The target was a lipocalin/cytosolic fatty-acid binding domain-containing protein from Microctonus.

Target sequence: MSLKNILTLSILICFNIHYTIRGEIILGAEIPNLDITKILGKWYLVGSTEATSELFCVNIIVQQQSENNFMMAAEVSLMPFLKTKYSLNSSKIISNVQMNATKIDGSSIINVEQYPGNKSVLVISDVNYDFYMVFYSSDTMTHLNDGTHAIIYIFSREKTLSDDVFDKVKNSNFYTQGIDSMNKLLRVKANVC

Starting minibinder sequence: MTPLEFIAKAALIKLYAEVVQNPDSSEEHRRQAKIEGAEVLGDPDKADEVLSDPDVDVEEAVR

The predicted pose of the binder on its target:
Amino acid sequence: MSLKNILTLSILICFNIHYTIRGEIILGAEIPNLDITKILGKWYLVGSTEATSELFCVNIIVQQQSENNFMMAAEVSLMPFLKTKYSLNSSKIISNVQMNATKIDGSSIINVEQYPGNKSVLVISDVNYDFYMVFYSSDTMTHLNDGTHAIIYIFSREKTLSDDVFDKVKNSNFYTQGIDSMNKLLRVKANVC
Amino acid sequence: MTPLEFIAKAALIKLYAEVVQNPDSSEEHRRQAKIEGAEVLGDPDKADEVLSDPDVDVEEAVR
Repeated sequence: MSLKNILTLSILICFNIHYTIRGEIILGAEIPNLDITKILGKWYLVGSTEATSELFCVNIIVQQQSENNFMMAAEVSLMPFLKTKYSLNSSKIISNVQMNATKIDGSSIINVEQYPGNKSVLVISDVNYDFYMVFYSSDTMTHLNDGTHAIIYIFSREKTLSDDVFDKVKNSNFYTQGIDSMNKLLRVKANVC
Repeated sequence: MTPLEFIAKAALIKLYAEVVQNPDSSEEHRRQAKIEGAEVLGDPDKADEVLSDPDVDVEEAVR
């Protein structure tokens, strides 16, 4: 074995260690043939590891722009109980964002830009095109891989989703190895929106 | 900050601004909203400006 082969093997071992810091999965390889035409339309947020997610009603609308480019339009409003808590009976608070998204060919990695210079990454880790979609999200791929700034989102075609999907995510290597009690998977009550 | 975190943060600051600016809010709710808004924005002086002025663009302020 030549010196070049030993060095090349050492580099590959280092990359493999990096790619498996989230257990035995390589992020972005879970759905290598992700079909953007099948994720189009509306999705409701039903689960999240983001701590404030229980306060908000969230939906996204996915629209194709070209073969690998699409737009996600997200709408966020307050859960009804917050109106009662603060005596805001007639108020409706809504925030909107449009995200320009590019799927990396041969993977489920999606590069996202909200406004010039604001970039982030999503990895779709599991999908049933008629029912649910699971995102891993962070500001960079590096932070997504190390898990320290990563968020899990569970989207559903309907405002409810069966416990089986939540249990699957809770048992995943990404969740069990990178999420402590402060980042637990919360159910979002989309059905009261 | 990811886009979904951004819009959640913006919605939260809009809530606190509504509470602070609503004449029917209790003083306790206004005080809580100002404290929470200062924590979210990371700057008490900026929070006083953003939460008290109905002309401020909250989404721009959160960027």

All structures and effects on binding described here came from a structure prediction model, and are plausible estimates rather than measurements.

## Mutant 1: His29Glu

His29Glu, in helix 2 of the binder, was predicted to be harmless. The histidine had rested against target Tyr86, whereas the glutamate only grazed Tyr86 and Lys85, suggesting that close packing here was dispensable. The starting design remained the parent, the best design so far and the basis for the next substitution.

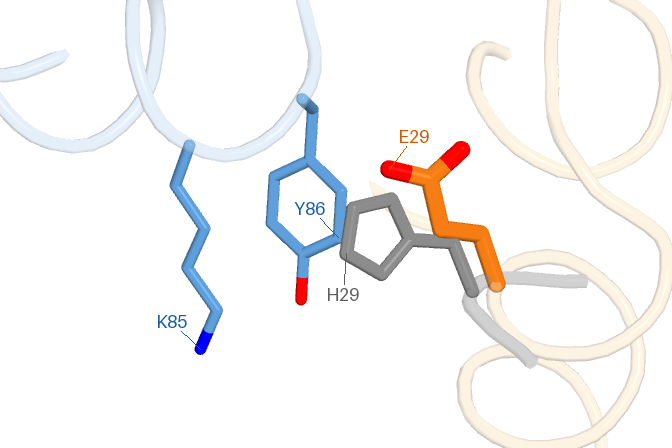
His29Glu is shown with the old side chain in gray, the new one in orange, and target Lys85 and Tyr86 in blue. Throughout, dashed lines are the polar contacts of just the one model drawn; the discussion ignores those that don't recur across predictions.

## Mutant 2: Glu59Ser

Glu59Ser, in helix 4, left computed binding about the same. The glutamate had only brushed target Ser95 and Asn96, and the shorter serine made no stable contact. This peripheral position probably contributed little, and the parent was kept.

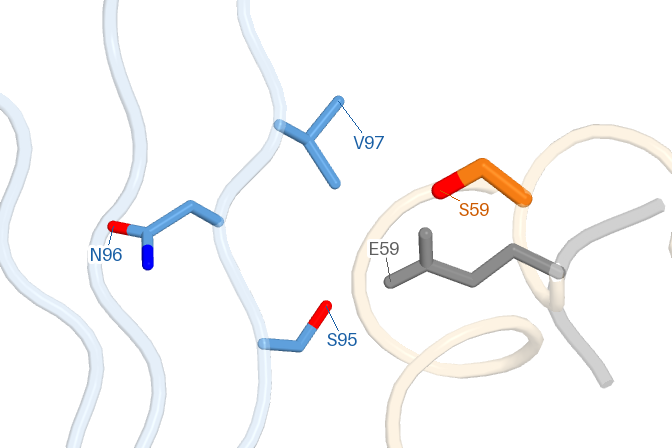
Glu59Ser is shown with target Ser95, Asn96 and Val97.

## Mutant 3: Pro3Arg

Pro3Arg, at the start of helix 1, was predicted to diminish binding and was discarded. The proline had lain against target Met99 and Gln114. Arginine kept the Met99 contact and hydrogen-bonded to target Gln114 and Asn118, but binder Phe6, Lys14 and Arg63 lost interactions. The new bonds may not have compensated for replacing a compact, rigid residue suited to the first turn of a helix.

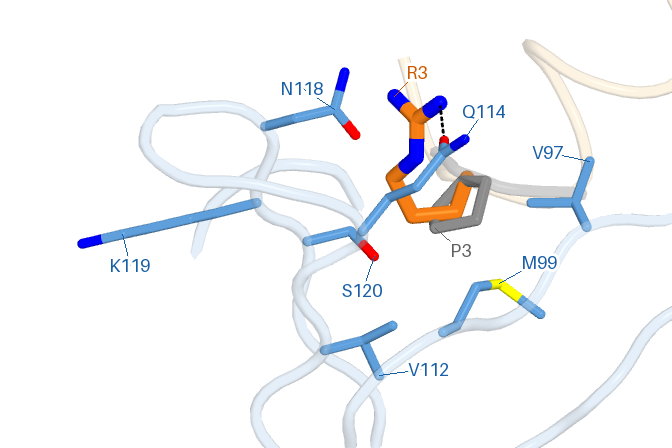
Pro3Arg is shown with nearby target residues, including Met99, Gln114 and Asn118.

## Mutant 4: His29Lys

The predicted effect of His29Lys was neutral, so the parent stayed. In place of the histidine's packing against target Tyr86, lysine made glancing contacts with Lys85, Tyr86 and Ser87. This helix 2 position appeared to accept either charge.

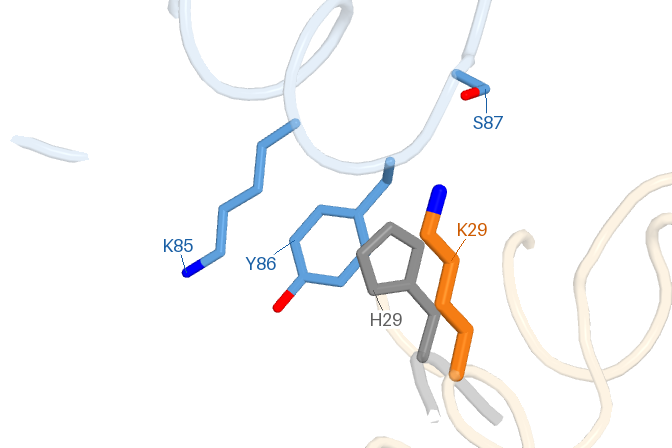
His29Lys is shown with target Lys85, Tyr86 and Ser87.

## Mutant 5: Lys14Gln

Lys14Gln, in helix 1, was expected to bind about as well as the parent and was not adopted. The lysine had touched target Ile93 and hydrogen-bonded to the backbone of Ile94, while glutamine simply leaned on Ile94. Either that bond mattered little, or new contacts offset its loss, such as a hydrogen bond between binder Glu5 and target His149.

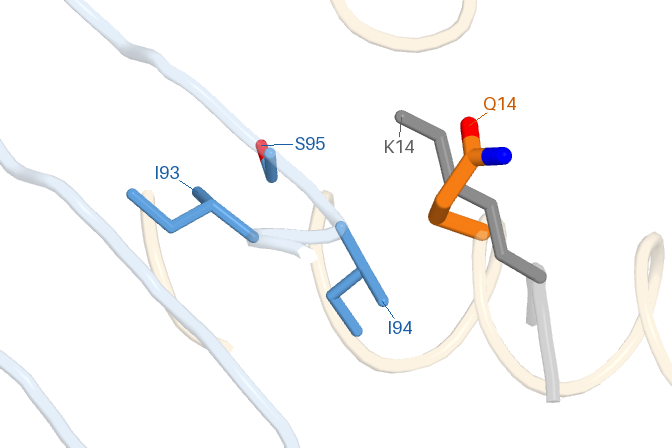
Lys14Gln is shown with target Ile93, Ile94 and Ser95.

## Mutant 6: Phe6Lys

Computed binding held steady with Phe6Lys in helix 1, and the parent was retained. The ring's contact with target Gln114 gave way to a marginal one between lysine and target Asn118, while binder Leu12 and His29 gained contacts elsewhere. An aromatic side chain did not seem essential here.

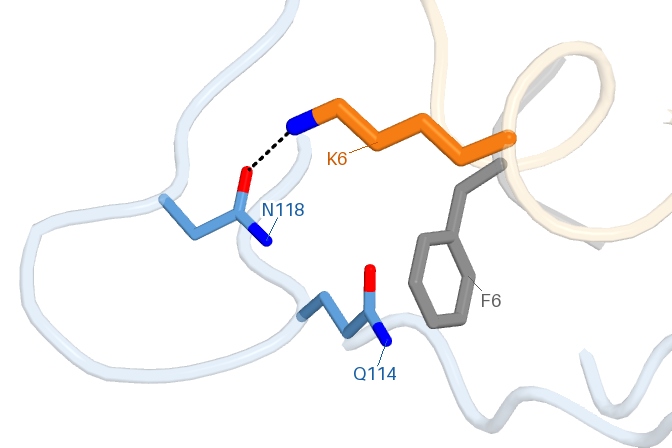
Phe6Lys is shown with target Gln114 and Asn118.

## Mutant 7: Ala10Glu

Ala10Glu, in helix 1, was predicted to boost binding. Alanine had scarcely reached Ser95, on a target strand, whereas glutamate lay against it and formed a hydrogen bond. Binder Thr2 also gained contact with target Ser120. The longer side chain probably helped by bridging the gap to a polar partner. This mutant became the parent.

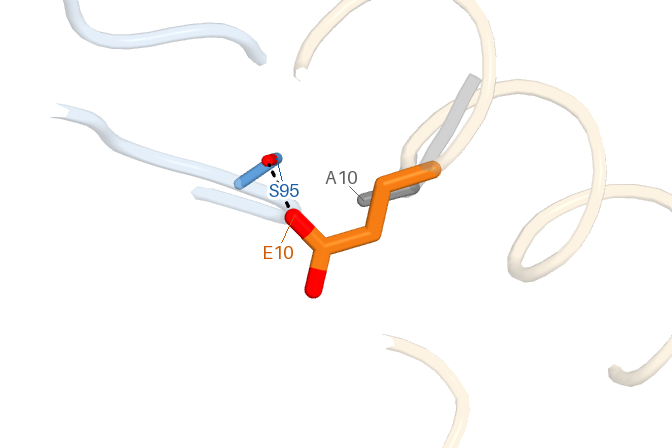
Ala10Glu is shown with target Ser95.

## Mutant 8: Lys14Leu

On the parent carrying Glu10, Lys14Leu was predicted to be harmless, but brought no gain and was not kept. Leucine settled against target Ile93, giving up the lysine's packing and hydrogen bond with Ile94. Together with the glutamine result, this suggested that neither the charge nor the bond was required.

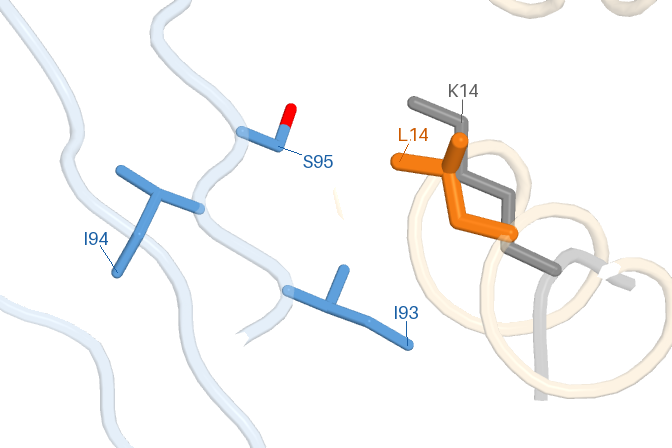
Lys14Leu is shown with target Ile93, Ile94 and Ser95.

## Mutant 9: Glu5His

Computed binding went down with Glu5His, in helix 1, and the substitution was dropped. The glutamate had contacted target Ile151, but histidine lay against target Glu50 instead. Binder Thr2 lost its contact with target Ser120, although Thr2, His29 and Glu36 of the binder all gained hydrogen bonds. These mixed changes did not clearly explain the decline.

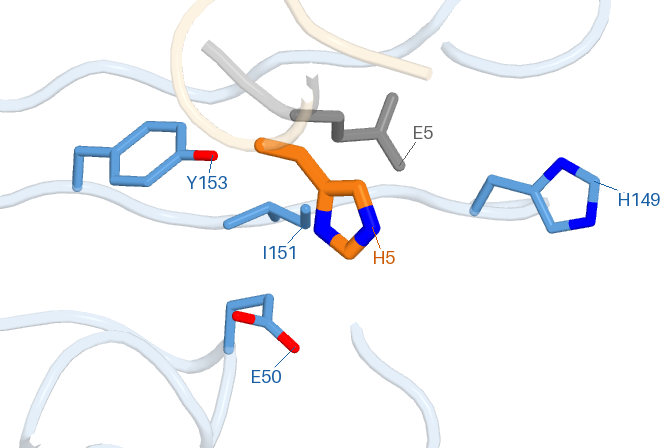
Glu5His is shown with target Glu50, His149, Ile151 and Tyr153.

## Mutant 10: Val19Trp

Val19Trp was expected to be a much weaker binder and was rejected. Both side chains, late in helix 1, contacted target Tyr86, but with tryptophan present, binder Leu15 lost touch with target Leu82. The bulky indole may have wedged this end of the helix away from the target's hydrophobic surface.

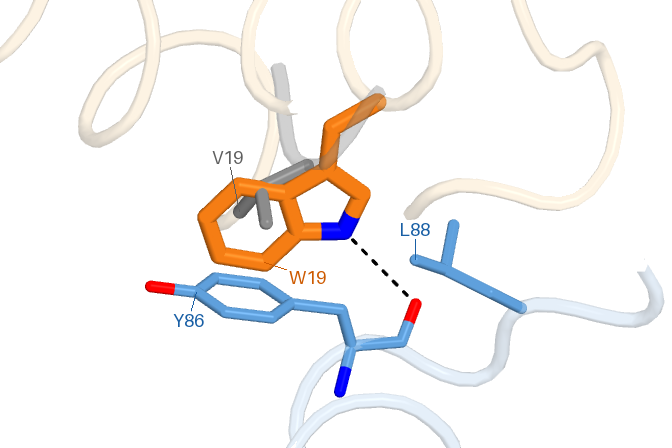
Val19Trp is shown with target Tyr86 and Leu88.

## Mutant 11: Val19Phe

The predicted effect of Val19Phe was negative, though less severe than that of tryptophan. Phenylalanine still met target Tyr86, but binder Leu15, a helical turn away, lost both Leu82 and Tyr86 of the target. A large ring again seemed to disturb its neighbour's packing, and valine was retained.

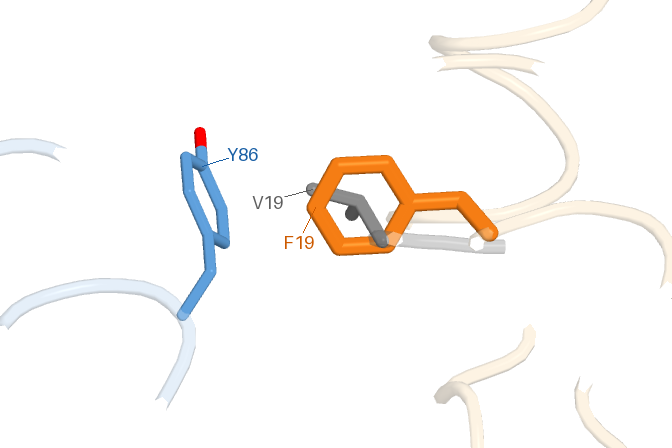
Val19Phe is shown with target Tyr86.

## Mutant 12: Glu5Tyr

Glu5Tyr was predicted to be harmful and was set aside. Like histidine, tyrosine exchanged target Ile151 for Glu50, and its backbone also hydrogen-bonded to target Tyr153. Contacts shifted across the binder's N-terminus, with Thr2 leaving target Ser120 and Pro3 leaving target Gln114. Both results at position 5 could reflect a poorly accommodated ring or the loss of negative charge.

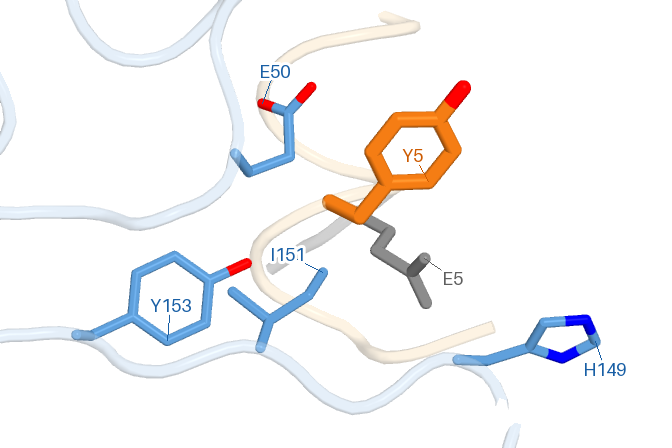
Glu5Tyr is shown with target Glu50, His149, Ile151 and Tyr153.

## Mutant 13: Ala11Ser

With Ala11Ser, in helix 1, computed binding went up. Serine sat against target Phe56 as alanine had, with no new hydrogen bond to the target, so local contacts did not explain the gain. Elsewhere, binder Thr2 moved from target Ser138 to Asp139, and Pro3 reached target Asn118 and Lys119, while Glu5 lost target Ile151 and Ile7 lost target Val76. The helix may have settled slightly differently. This mutant, carrying Glu10 and Ser11, became the parent.

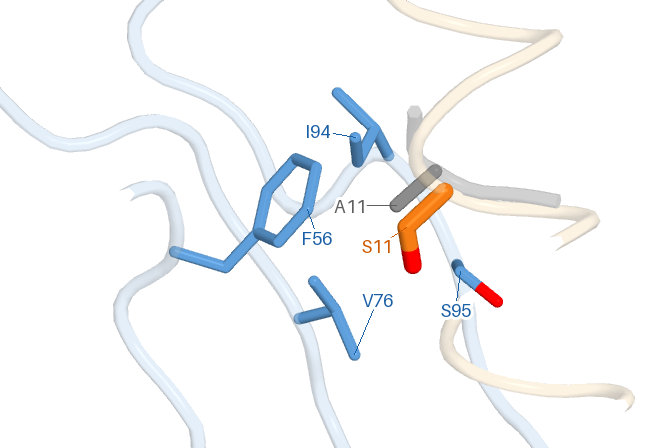
Ala11Ser is shown with target Phe56, Val76, Ile94 and Ser95.

## Mutant 14: His29Glu

His29Glu, repeated on the new parent, made no appreciable difference to predicted binding and was not kept. This time glutamate preserved the contact with target Tyr86. Binder Asn22 also gained a hydrogen bond to that residue's backbone, without evident benefit.

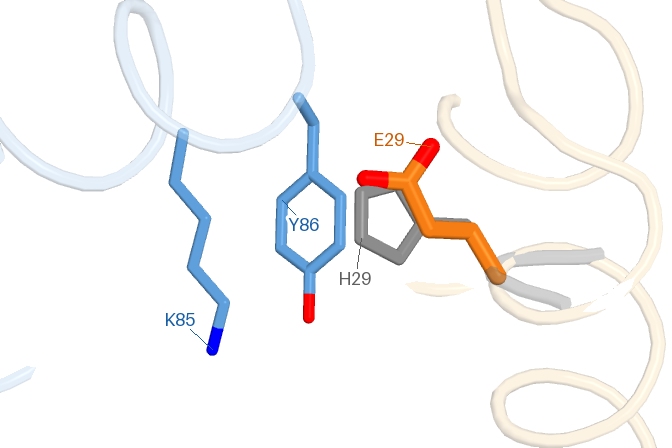
His29Glu is shown with target Lys85 and Tyr86.

## Mutant 15: His29Asp

His29Asp was predicted to be harmless, and the parent stayed unchanged. The shorter acid also kept the contact with target Tyr86, and the same hydrogen bond from binder Asn22 appeared. Tyr86 apparently did not need a ring as its partner at this position.

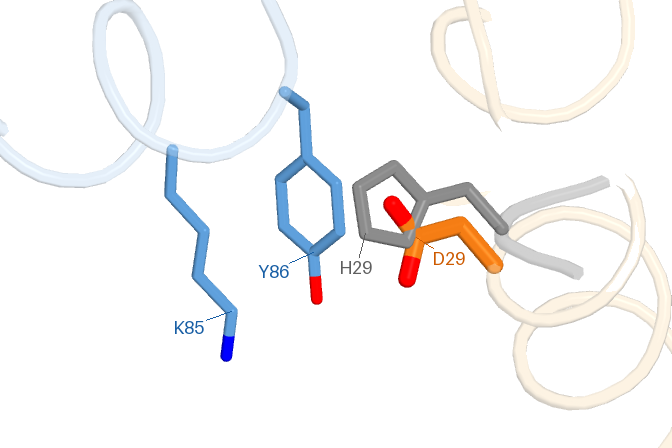
His29Asp is shown with target Lys85 and Tyr86.

## Mutant 16: Glu18Lys

Glu18Lys, a charge reversal in helix 1, was predicted to diminish binding and was discarded. Glutamate had rested on target Leu88, whereas lysine turned to target Ile94, and the contacts of binder Thr2 and Pro3 were rearranged. The Leu88 contact had disappeared without penalty in mutants 2 and 5, so the altered charge or the wider rearrangement was the likelier cause.

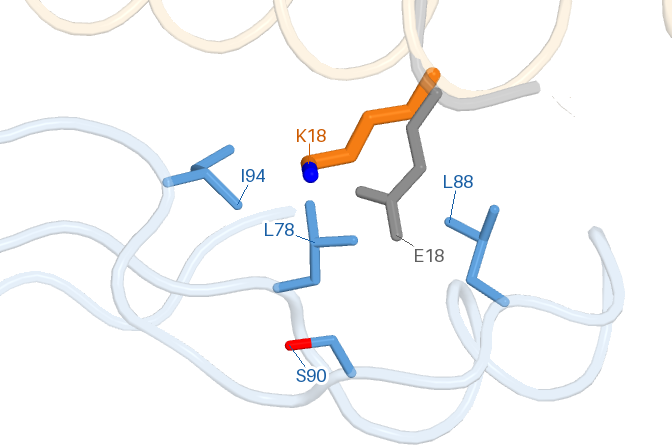
Glu18Lys is shown with target Leu78, Leu88, Ser90 and Ile94.

## Mutant 17: Ile7Phe

Ile7Phe, in helix 1, was expected to be a weaker binder and was not adopted. Isoleucine had fitted against target Val97 and Met99. Phenylalanine kept Val97, lost Met99 and reached target Val58, Ala74 and Val76. Broader hydrophobic contact thus did not help, perhaps because the rigid ring fitted these strands less comfortably than a branched aliphatic side chain.

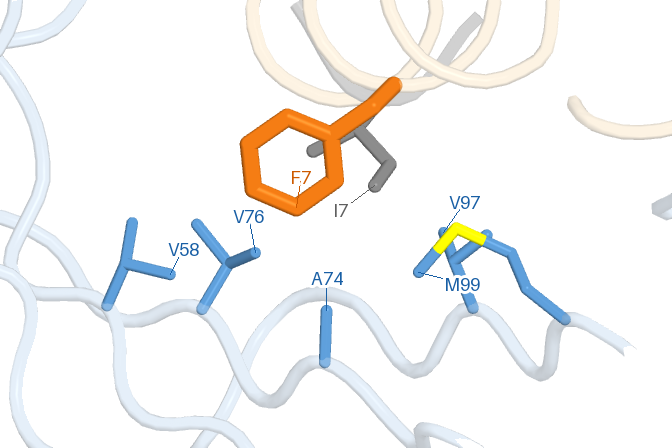
Ile7Phe is shown with target Val58, Ala74, Val76, Val97 and Met99.

## Final design

The best design overall was mutant 13, which combined Ala10Glu and Ala11Ser. It was expected to be a much stronger binder than the starting design, and its interface was modelled with confidence.

Final sequence: MTPLEFIAKESLIKLYAEVVQNPDSSEEHRRQAKIEGAEVLGDPDKADEVLSDPDVDVEEAVR

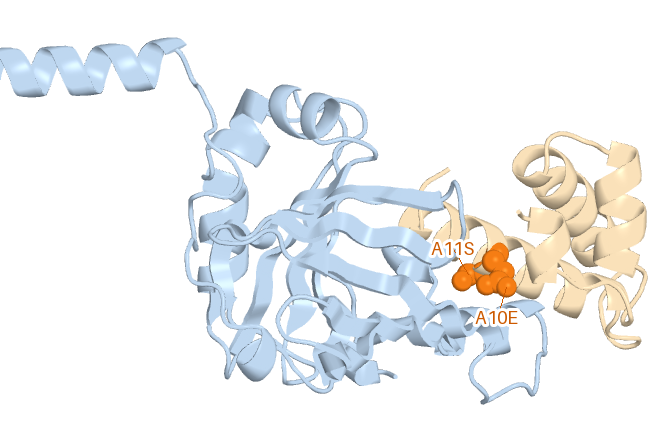
The final complex is shown with the target in pale blue, the binder in pale orange, and the Ala10Glu and Ala11Ser side chains as orange spheres.

## What the predictions favored

Helix 1 carried most of the modelled interface, largely through nonpolar side chains. Binder Pro3 lay among target Met99, Val112 and Gln114, Leu4 met target Tyr153, and Ile7 met target Val97 and Met99. Further along, Leu12 contacted target Thr52 and Phe56, while Leu15 and Val19 lay against target Tyr86. The binder's leucines were not varied, so their role was inferred from contacts alone.

The predictions favored a glutamate at binder position 10, able to hydrogen-bond to target Ser95, and serine over alanine at position 11. They also favored keeping proline at 3, branched aliphatic residues at 7 and 19, and glutamate at 5 and 18. Positions 6, 14, 29 and 59 tolerated the substitutions tried, without gain. The changes to avoid were arginine at 3, lysine at 18, and aromatic rings at 5, 7 and 19, above all tryptophan at 19.